Fitting a nanobody to a response regulator receiver

A protein surface that mixes exposed aromatic rings with charged side chains asks two things of a binder. The rings offer greasy area to cover, but the charges beside them lose water when covered and need suitable partners in return. The target here, a response regulator receiver from Methanosarcina, presents such a surface across its helices and loops, and the binder is a nanobody. All structures and binding outcomes below come from computation, and none has been measured.

The target sequence is: MREKILIMGNGNNVHNNLQKVLEAENYNVVSASDNFSAIETVNEEKPDLVLLDTVYLETDGFEICRQLKDSPRYWWIPIMMLSERNKTEDGIKAFDSGADDYITMPFNPLELKARVGMILRRSRI

The starting nanobody is: EVQLAESGGGLVEPGGSLRLSCAASGRAFSIRIMGWGRQAPGKQRELVATINSNGETDYVDSVKGRFTISRDNAKNTVYLQMNSLKPEDTAVYYCNALLRLDSGRWVNSWGQGTQVTVSS

In silico complex, binder last:
Amino acid sequence: MREKILIMGNGNNVHNNLQKVLEAENYNVVSASDNFSAIETVNEEKPDLVLLDTVYLETDGFEICRQLKDSPRYWWIPIMMLSERNKTEDGIKAFDSGADDYITMPFNPLELKARVGMILRRSRI
Amino acid sequence: EVQLAESGGGLVEPGGSLRLSCAASGRAFSIRIMGWGRQAPGKQRELVATINSNGETDYVDSVKGRFTISRDNAKNTVYLQMNSLKPEDTAVYYCNALLRLDSGRWVNSWGQGTQVTVSS
């Protein structure tokens, strides 16, 4: 069964490129719509991995990460933060919020594939 | 390094009750999520019940209304009250905790397990 990856971002060319790279690796990729909150989207999609922008629907992405990781239902779902290249402190913020990893945007496709594969292997119950 | 120690398993007749407990010990900065998983013979481990530090809970559908999770934050201890036990509840039950260490790292820890057997 293909792992489902949910991309939670503010919609741009970078997010389209993420989806293309991951679909080429045979993942089931879904992008969040702006009609639902982050928690509602996770509940509807039941993803195996969330890629979360540092800002989602004008909300602090690190706070969304903390909420998911504090949820008794969703805490086990791995989260990779999508960080801007010039935000050197975002790695520390990702770690502090409970994120499993982060990647700088624009991304290196080989790095993305390696990190996603690693997270999915480590997160099995 | 954190140790999770389960107790309270055993043999019980269908319809009976057991209470599991699990204490976390060691140098933990804080305990965010505690819970229980179980693994029946020949099956994969499943999460059964979880509880966060605010007391919010989640349960797998098969135990809703029968099992109750609770925690004592002062003792870093989680409990699972299992009522109306059925033969299909037979499994090794594992304590689980999501911890934030002094270093700021998150660790997902599992205990060694306690056997629960439901049979007449």
């Amino acid at each position: 069964m293909r792992e489902k990856i949910l991309i939670m971002g503010n919609g741009n060319n970078v997010h389209n490129n993420l989806q293309k790279v991951l679909e080429a690796e045979n993942y089931n990729v879904v992008s969040a719509s702006d009609n639902f909150s982050a928690i509602e989207t996770v509940n509807e999609e039941k993803p195996d991995l969330v890629l979360l922008d540092t800002v989602y629907l004008e909300t602090d992405g690190f706070e969304i990460c903390r909420q998911l990781k504090d949820s008794p239902r969703y805490w086990w779902i791995p989260i990779m933060m999508l960080s801007e290249r010039n935000k050197t402190e975002d790695g520390i913020k990702a770690f502090d919020s409970g994120a499993d990893d982060y990647i700088t945007m624009p991304f290196n496709p080989l790095e993305l594939k390696a990190r996603v594969g690693m997270i999915l292997r480590r997160s099995r119950i | 390094e954190v140790q999770l120690a389960e107790s309270g398993g055993g043999l019980v007749e269908p319809g009976g009750s057991l209470r599991l407990s699990c204490a976390a010990s060691g140098r933990a900065f804080s305990i965010r999520i505690m819970g229980w998983g179980r693994q029946a013979p020949g099956k994969q481990r499943e999460l059964v019940a979880t509880i966060n530090s605010n007391g919010e809970t989640d349960y797998v559908d098969s135990v809703k209304g029968r099992f109750t999770i609770s925690r004592d934050n002062a003792k870093n201890t989680v409990y699972l009250q299992m009522n109306s036990l059925k033969p299909e509840d037979t499994a090794v039950y594992y304590c689980n905790a999501l911890l934030r260490l002094d270093s700021g790292r998150w660790v997902n820890s599992w205990g060694q397990g306690t056997q629960v057997t439901v049979s007449s």

Residues are numbered sequentially along each chain, without an antibody numbering scheme. Each candidate is made from, and compared with, the working design, meaning the best one so far.

The first candidate carries I33R in CDR1, where the binder's Ile33 rests against target Asp70 and Trp75. Predicted binding is weaker, and the variant has no reliable pose. Arginine could in principle pair with Asp70, but a compact hydrocarbon probably suits the tryptophan ring better.

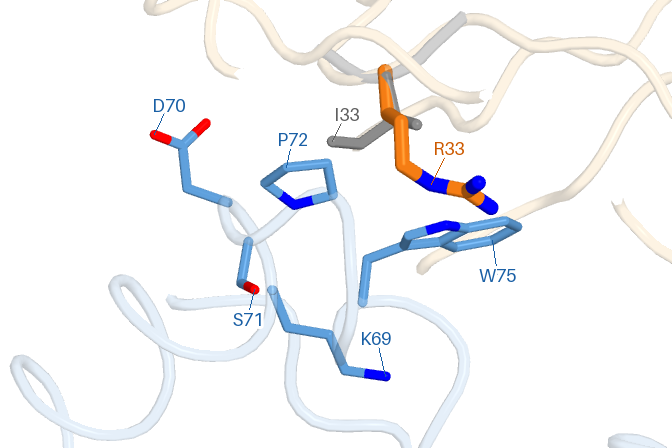
I33R is laid onto the earlier pose near target Asp70 and Trp75, with the old side chain gray, the new one orange and target residues blue. Throughout, dashed lines are the polar contacts of just the one model drawn; only those that persist from model to model count as bonds in the text.

Next, D58Y comes with N108G. Asp58 in CDR2 touches target Pro72 and forms a salt bridge with Arg73, while Asn108 in CDR3 lies against target Trp75. The pair is expected to reduce affinity. No convincing complex emerges, and either substitution could be responsible.

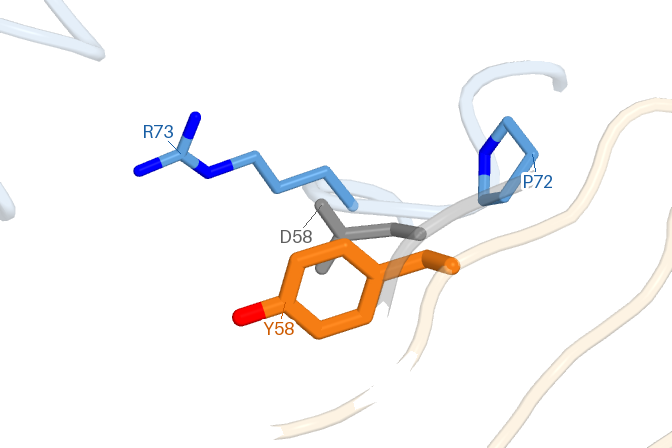
D58Y is shown beside target Pro72 and Arg73.

W106L changes a CDR3 tryptophan that lies on target Gly98 and hydrogen-bonds to the backbone of Phe95. Predicted binding is weaker, with the binder's placement uncertain. Glycine leaves the target backbone exposed, and a broad, flat ring may cover it better than branched leucine can.

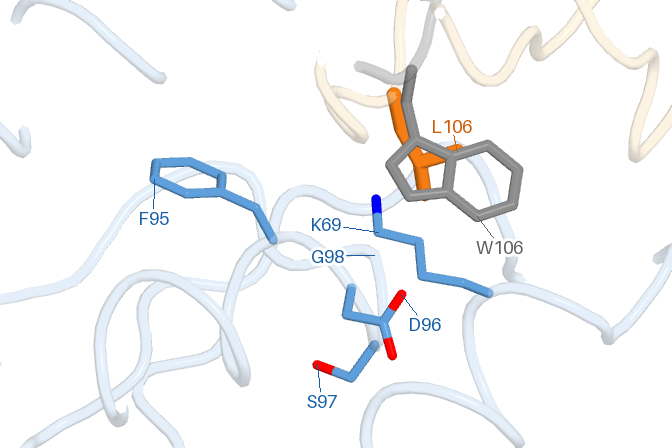
W106L is shown with target Phe95, Asp96 and Gly98.

Another candidate combines I33R with E56P, replacing the isoleucine beside target Asp70 and Trp75 and a CDR2 glutamate that only grazes target Pro72. Modelled binding is weaker, and no dependable pose results. Since I33R is unfavorable alone, this says little about the proline.

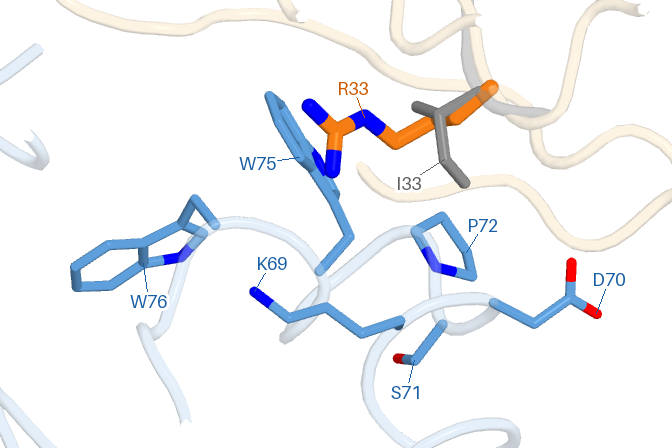
I33R is overlaid on the earlier pose among target Asp70, Trp75 and Trp76.

R32Y replaces a CDR1 arginine that forms a salt bridge with target Asp70, leans on Lys69 and hydrogen-bonds to the backbone of Arg66. The substitution is expected to reduce affinity. Its new contacts are unresolved, but neutral tyrosine cannot keep the charge pair, which is a plausible cost.

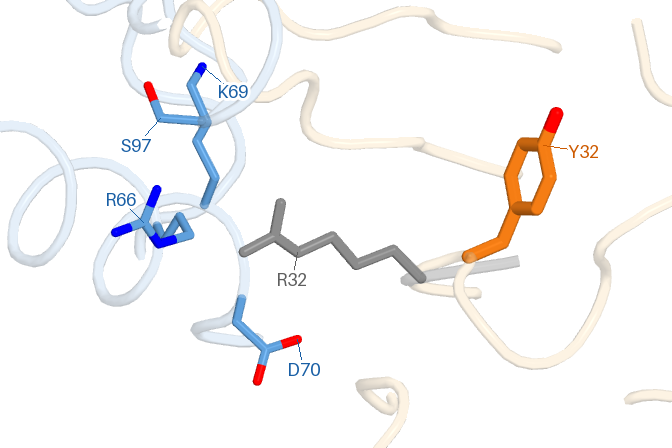
R32Y is laid onto the earlier pose near target Arg66, Lys69 and Asp70.

D58S changes only the aspartate that meets target Pro72 and pairs with Arg73. Predicted binding is weaker, so the starting nanobody remains the working design. There is no trustworthy pose to inspect, though serine probably offers too little, having neither a charge for the arginine nor much surface for the proline.

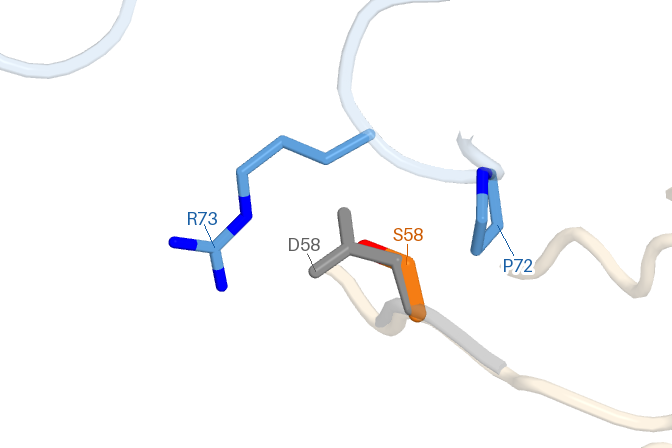
D58S is overlaid on the earlier pose beside target Pro72 and Arg73.

N54S alters a CDR2 asparagine that just brushes target Asp70. Predicted binding is stronger, and this becomes the working design. Ser54 makes no lasting contact with the target, and the binder's Arg32 loses its close packing against Lys69 and Asp70. The contacts do not explain the gain.

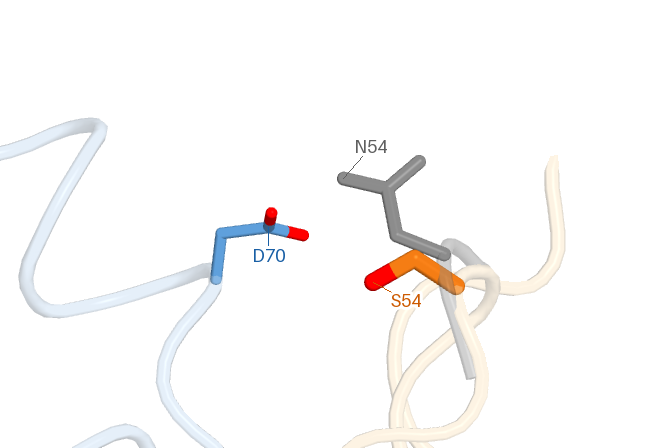
N54S is shown near target Asp70.

With Ser54 in place, I33K puts lysine where isoleucine meets target Trp75. Predicted binding is much weaker, and the binder cannot be placed with confidence. As with arginine, the likely difficulty is a long, charged side chain in a spot suited to a nonpolar one.

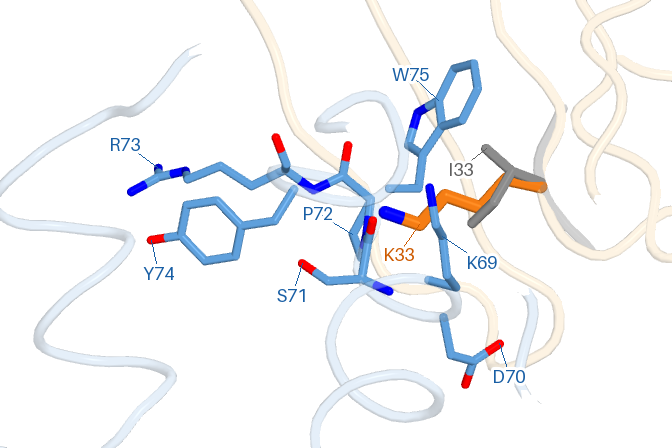
I33K is laid onto the earlier pose near target Asp70, Pro72 and Trp75.

I51M and E56Y arrive together in CDR2. Ile51 hardly reaches target Pro72, whereas Glu56 now rests against it. The combination is expected to reduce affinity sharply. With no reliable structure and neither substitution tested alone, the cause stays open.

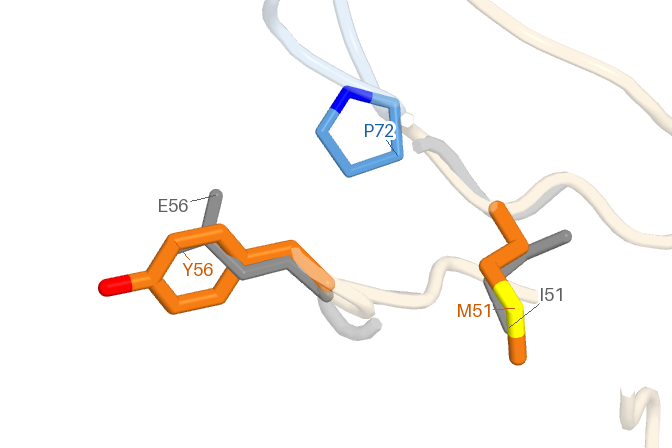
I51M and E56Y are overlaid on the earlier pose beside target Pro72.

W106Q exchanges the tryptophan over target Gly98 and the Phe95 backbone for glutamine. Computed binding is weaker, and the pose is uncertain. Glutamine can donate a hydrogen bond and leucine is hydrophobic, yet neither stands in for tryptophan, which suggests that the ring's size and shape matter.

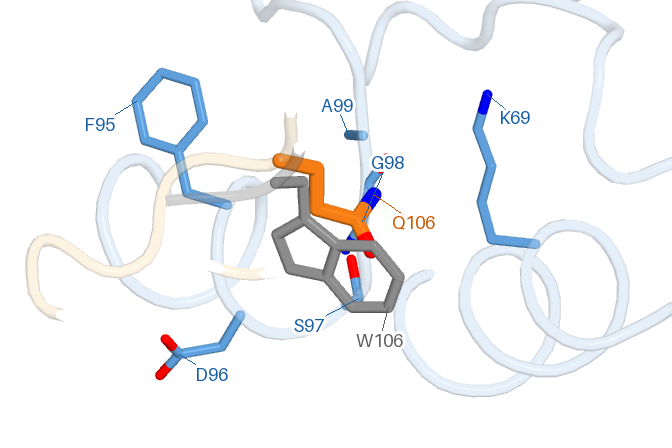
W106Q is shown with target Phe95, Gly98 and Ala99.

N108R replaces the CDR3 asparagine lying against target Trp75. Predicted binding is much stronger, and the substitution joins the working design. Arg108 forms a salt bridge with target Asp100, lies along Trp76 and hydrogen-bonds to that residue's backbone. The binder's framework Trp110 also settles against Trp76. Arginine's long stem and charged tip seem to suit this mix of ring and acid, outweighing the nearby positive charge of target Lys69 and a lost hydrogen bond from binder Thr50 to the target's Pro72 backbone.

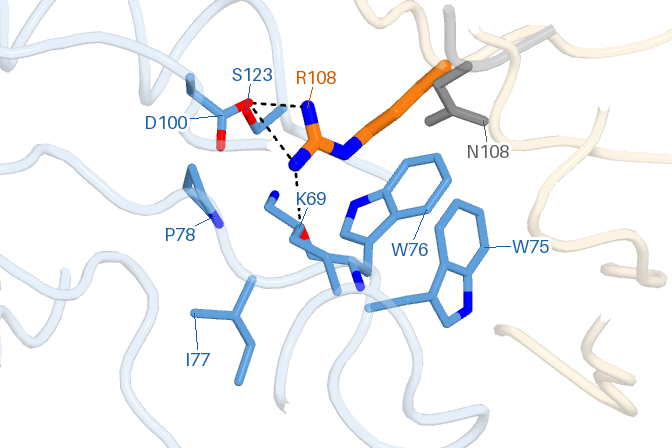
N108R is shown among target Lys69, Trp75, Trp76 and Asp100.

The next candidate joins D58W to G104P. Asp58 holds its salt bridge with target Arg73 beside Pro72, and Gly104 in CDR3 scarcely meets target Phe95. Together they are expected to enhance affinity, and both are carried forward. Trp58 gives up the salt bridge but still covers Pro72 and Arg73, while Pro104 sits against Phe95. Binder Arg32, Thr50 and Arg105 gain hydrogen bonds to the target backbone at Asp96, Pro72 and Asp100, respectively. A large ring may make up for the lost charge pair, and proline may stiffen CDR3, but neither can be credited separately.

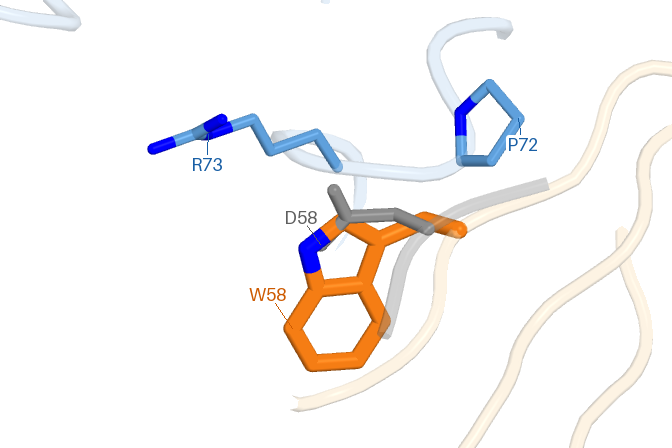
D58W is shown beside target Pro72 and Arg73.

L98V with P104R changes the CDR3 leucine on target Trp75 and the proline on target Phe95. Predicted binding is far weaker. Val98 still reaches Trp75, but Arg104 only skims Phe95, and binder Arg32 loses its hydrogen bond to the target's Asp96 backbone. Poorer cover of either aromatic ring could account for the drop.

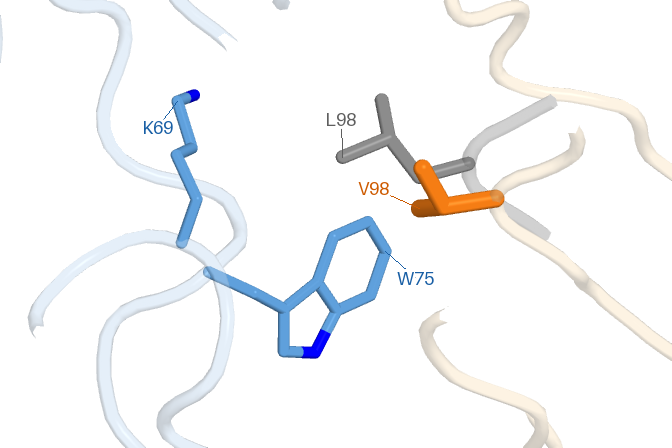
L98V is shown with target Lys69 and Trp75.

I33D places aspartate where the binder's isoleucine touches target Trp75. It is expected to reduce affinity greatly, and it yields no credible pose. Both signs of charge have now fared poorly here, pointing to a need for nonpolar contact. Repulsion from target Asp70 may add to the penalty.

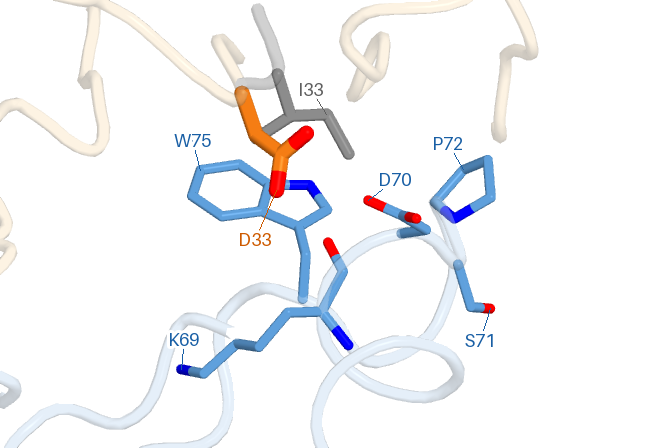
I33D is shown near target Asp70, Pro72 and Trp75.

T50I alters a CDR2 threonine that touches target Pro72 and Trp75 and hydrogen-bonds to the Pro72 backbone. Modelled binding is much weaker. Ile50 still touches both residues, but the hydrogen bond is gone, as is a salt bridge between binder Arg105 and target Asp101. New contacts from binder Trp106 to target Asp96 apparently do not compensate. Threonine's hydroxyl probably satisfies a backbone carbonyl that isoleucine merely covers.

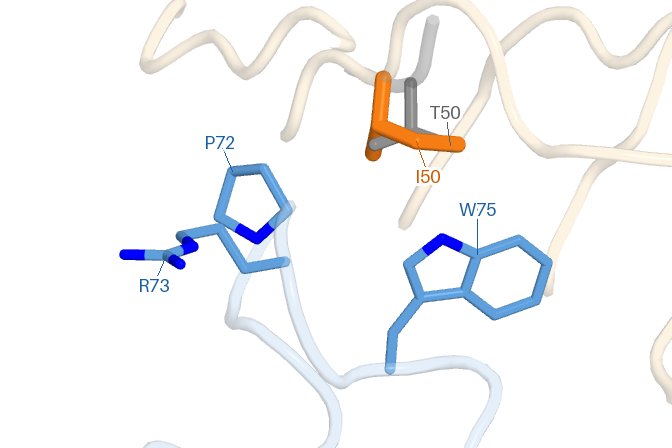
T50I is shown with target Pro72, Arg73 and Trp75.

R108Y replaces the arginine that pairs with target Asp100 and contacts Trp76, Pro78 and Ser123. Predicted binding is weaker, so Arg108 stays. Tyr108 lies against target Trp75 and Trp76 and hydrogen-bonds to Lys69 and Asp100, but the salt bridge disappears and binder Trp110 loses its packing on Trp76. Neutral hydrogen bonds seem an incomplete replacement for what arginine provides.

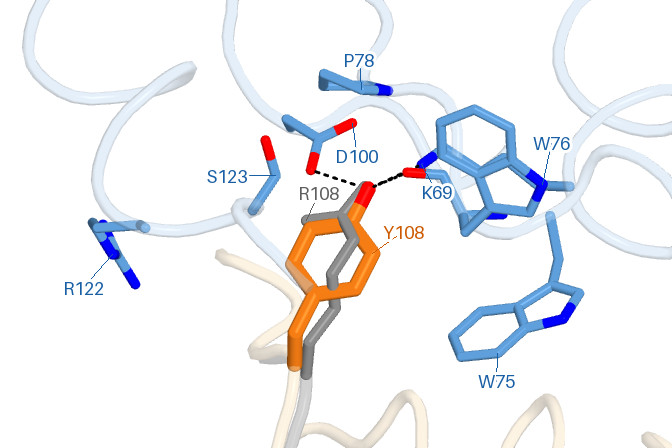
R108Y is shown among target Lys69, Trp75, Trp76 and Asp100.

The best design overall carries N54S, D58W, G104P and N108R. Its predicted binding is much stronger than that of the starting nanobody, and its interface is modelled with confidence.

Its sequence is: EVQLAESGGGLVEPGGSLRLSCAASGRAFSIRIMGWGRQAPGKQRELVATINSSGETWYVDSVKGRFTISRDNAKNTVYLQMNSLKPEDTAVYYCNALLRLDSPRWVRSWGQGTQVTVSS

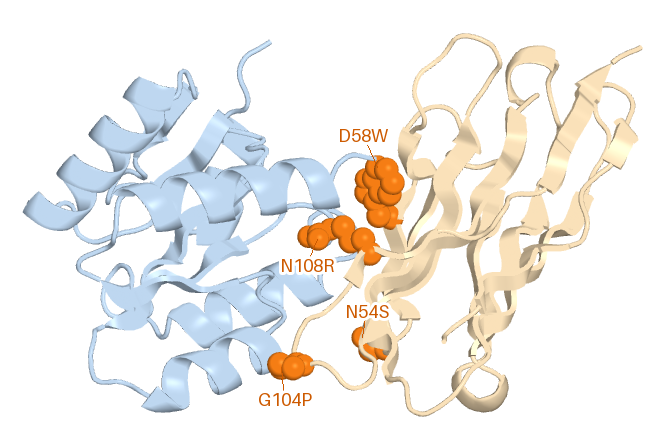
The whole final complex is shown with the target pale blue, the binder pale orange and the side chains that differ from the start as orange spheres.

The predictions favor a binder that covers this target's rings with well-fitted, largely nonpolar side chains. Binder Ile33 and Leu98 meet target Trp75, framework Leu47 and Trp110 meet target Trp76 and Ile125, and binder Trp106 lies over target Gly98. Trp58 and Pro104, favored as a pair, sit on target Pro72 and Phe95, respectively.

Around those contacts, the predictions favor polar groups with definite partners: arginine at binder position 32 for target Asp70, arginine at 108 for target Asp100, and threonine at 50 for the target's Pro72 backbone. Serine is preferred to asparagine at 54, for no evident reason. The changes predicted to weaken binding, and so the ones to avoid, include a charge of either sign at 33, a smaller side chain at 106, isoleucine at 50, serine at 58, and tyrosine in place of the arginine at 32 or 108.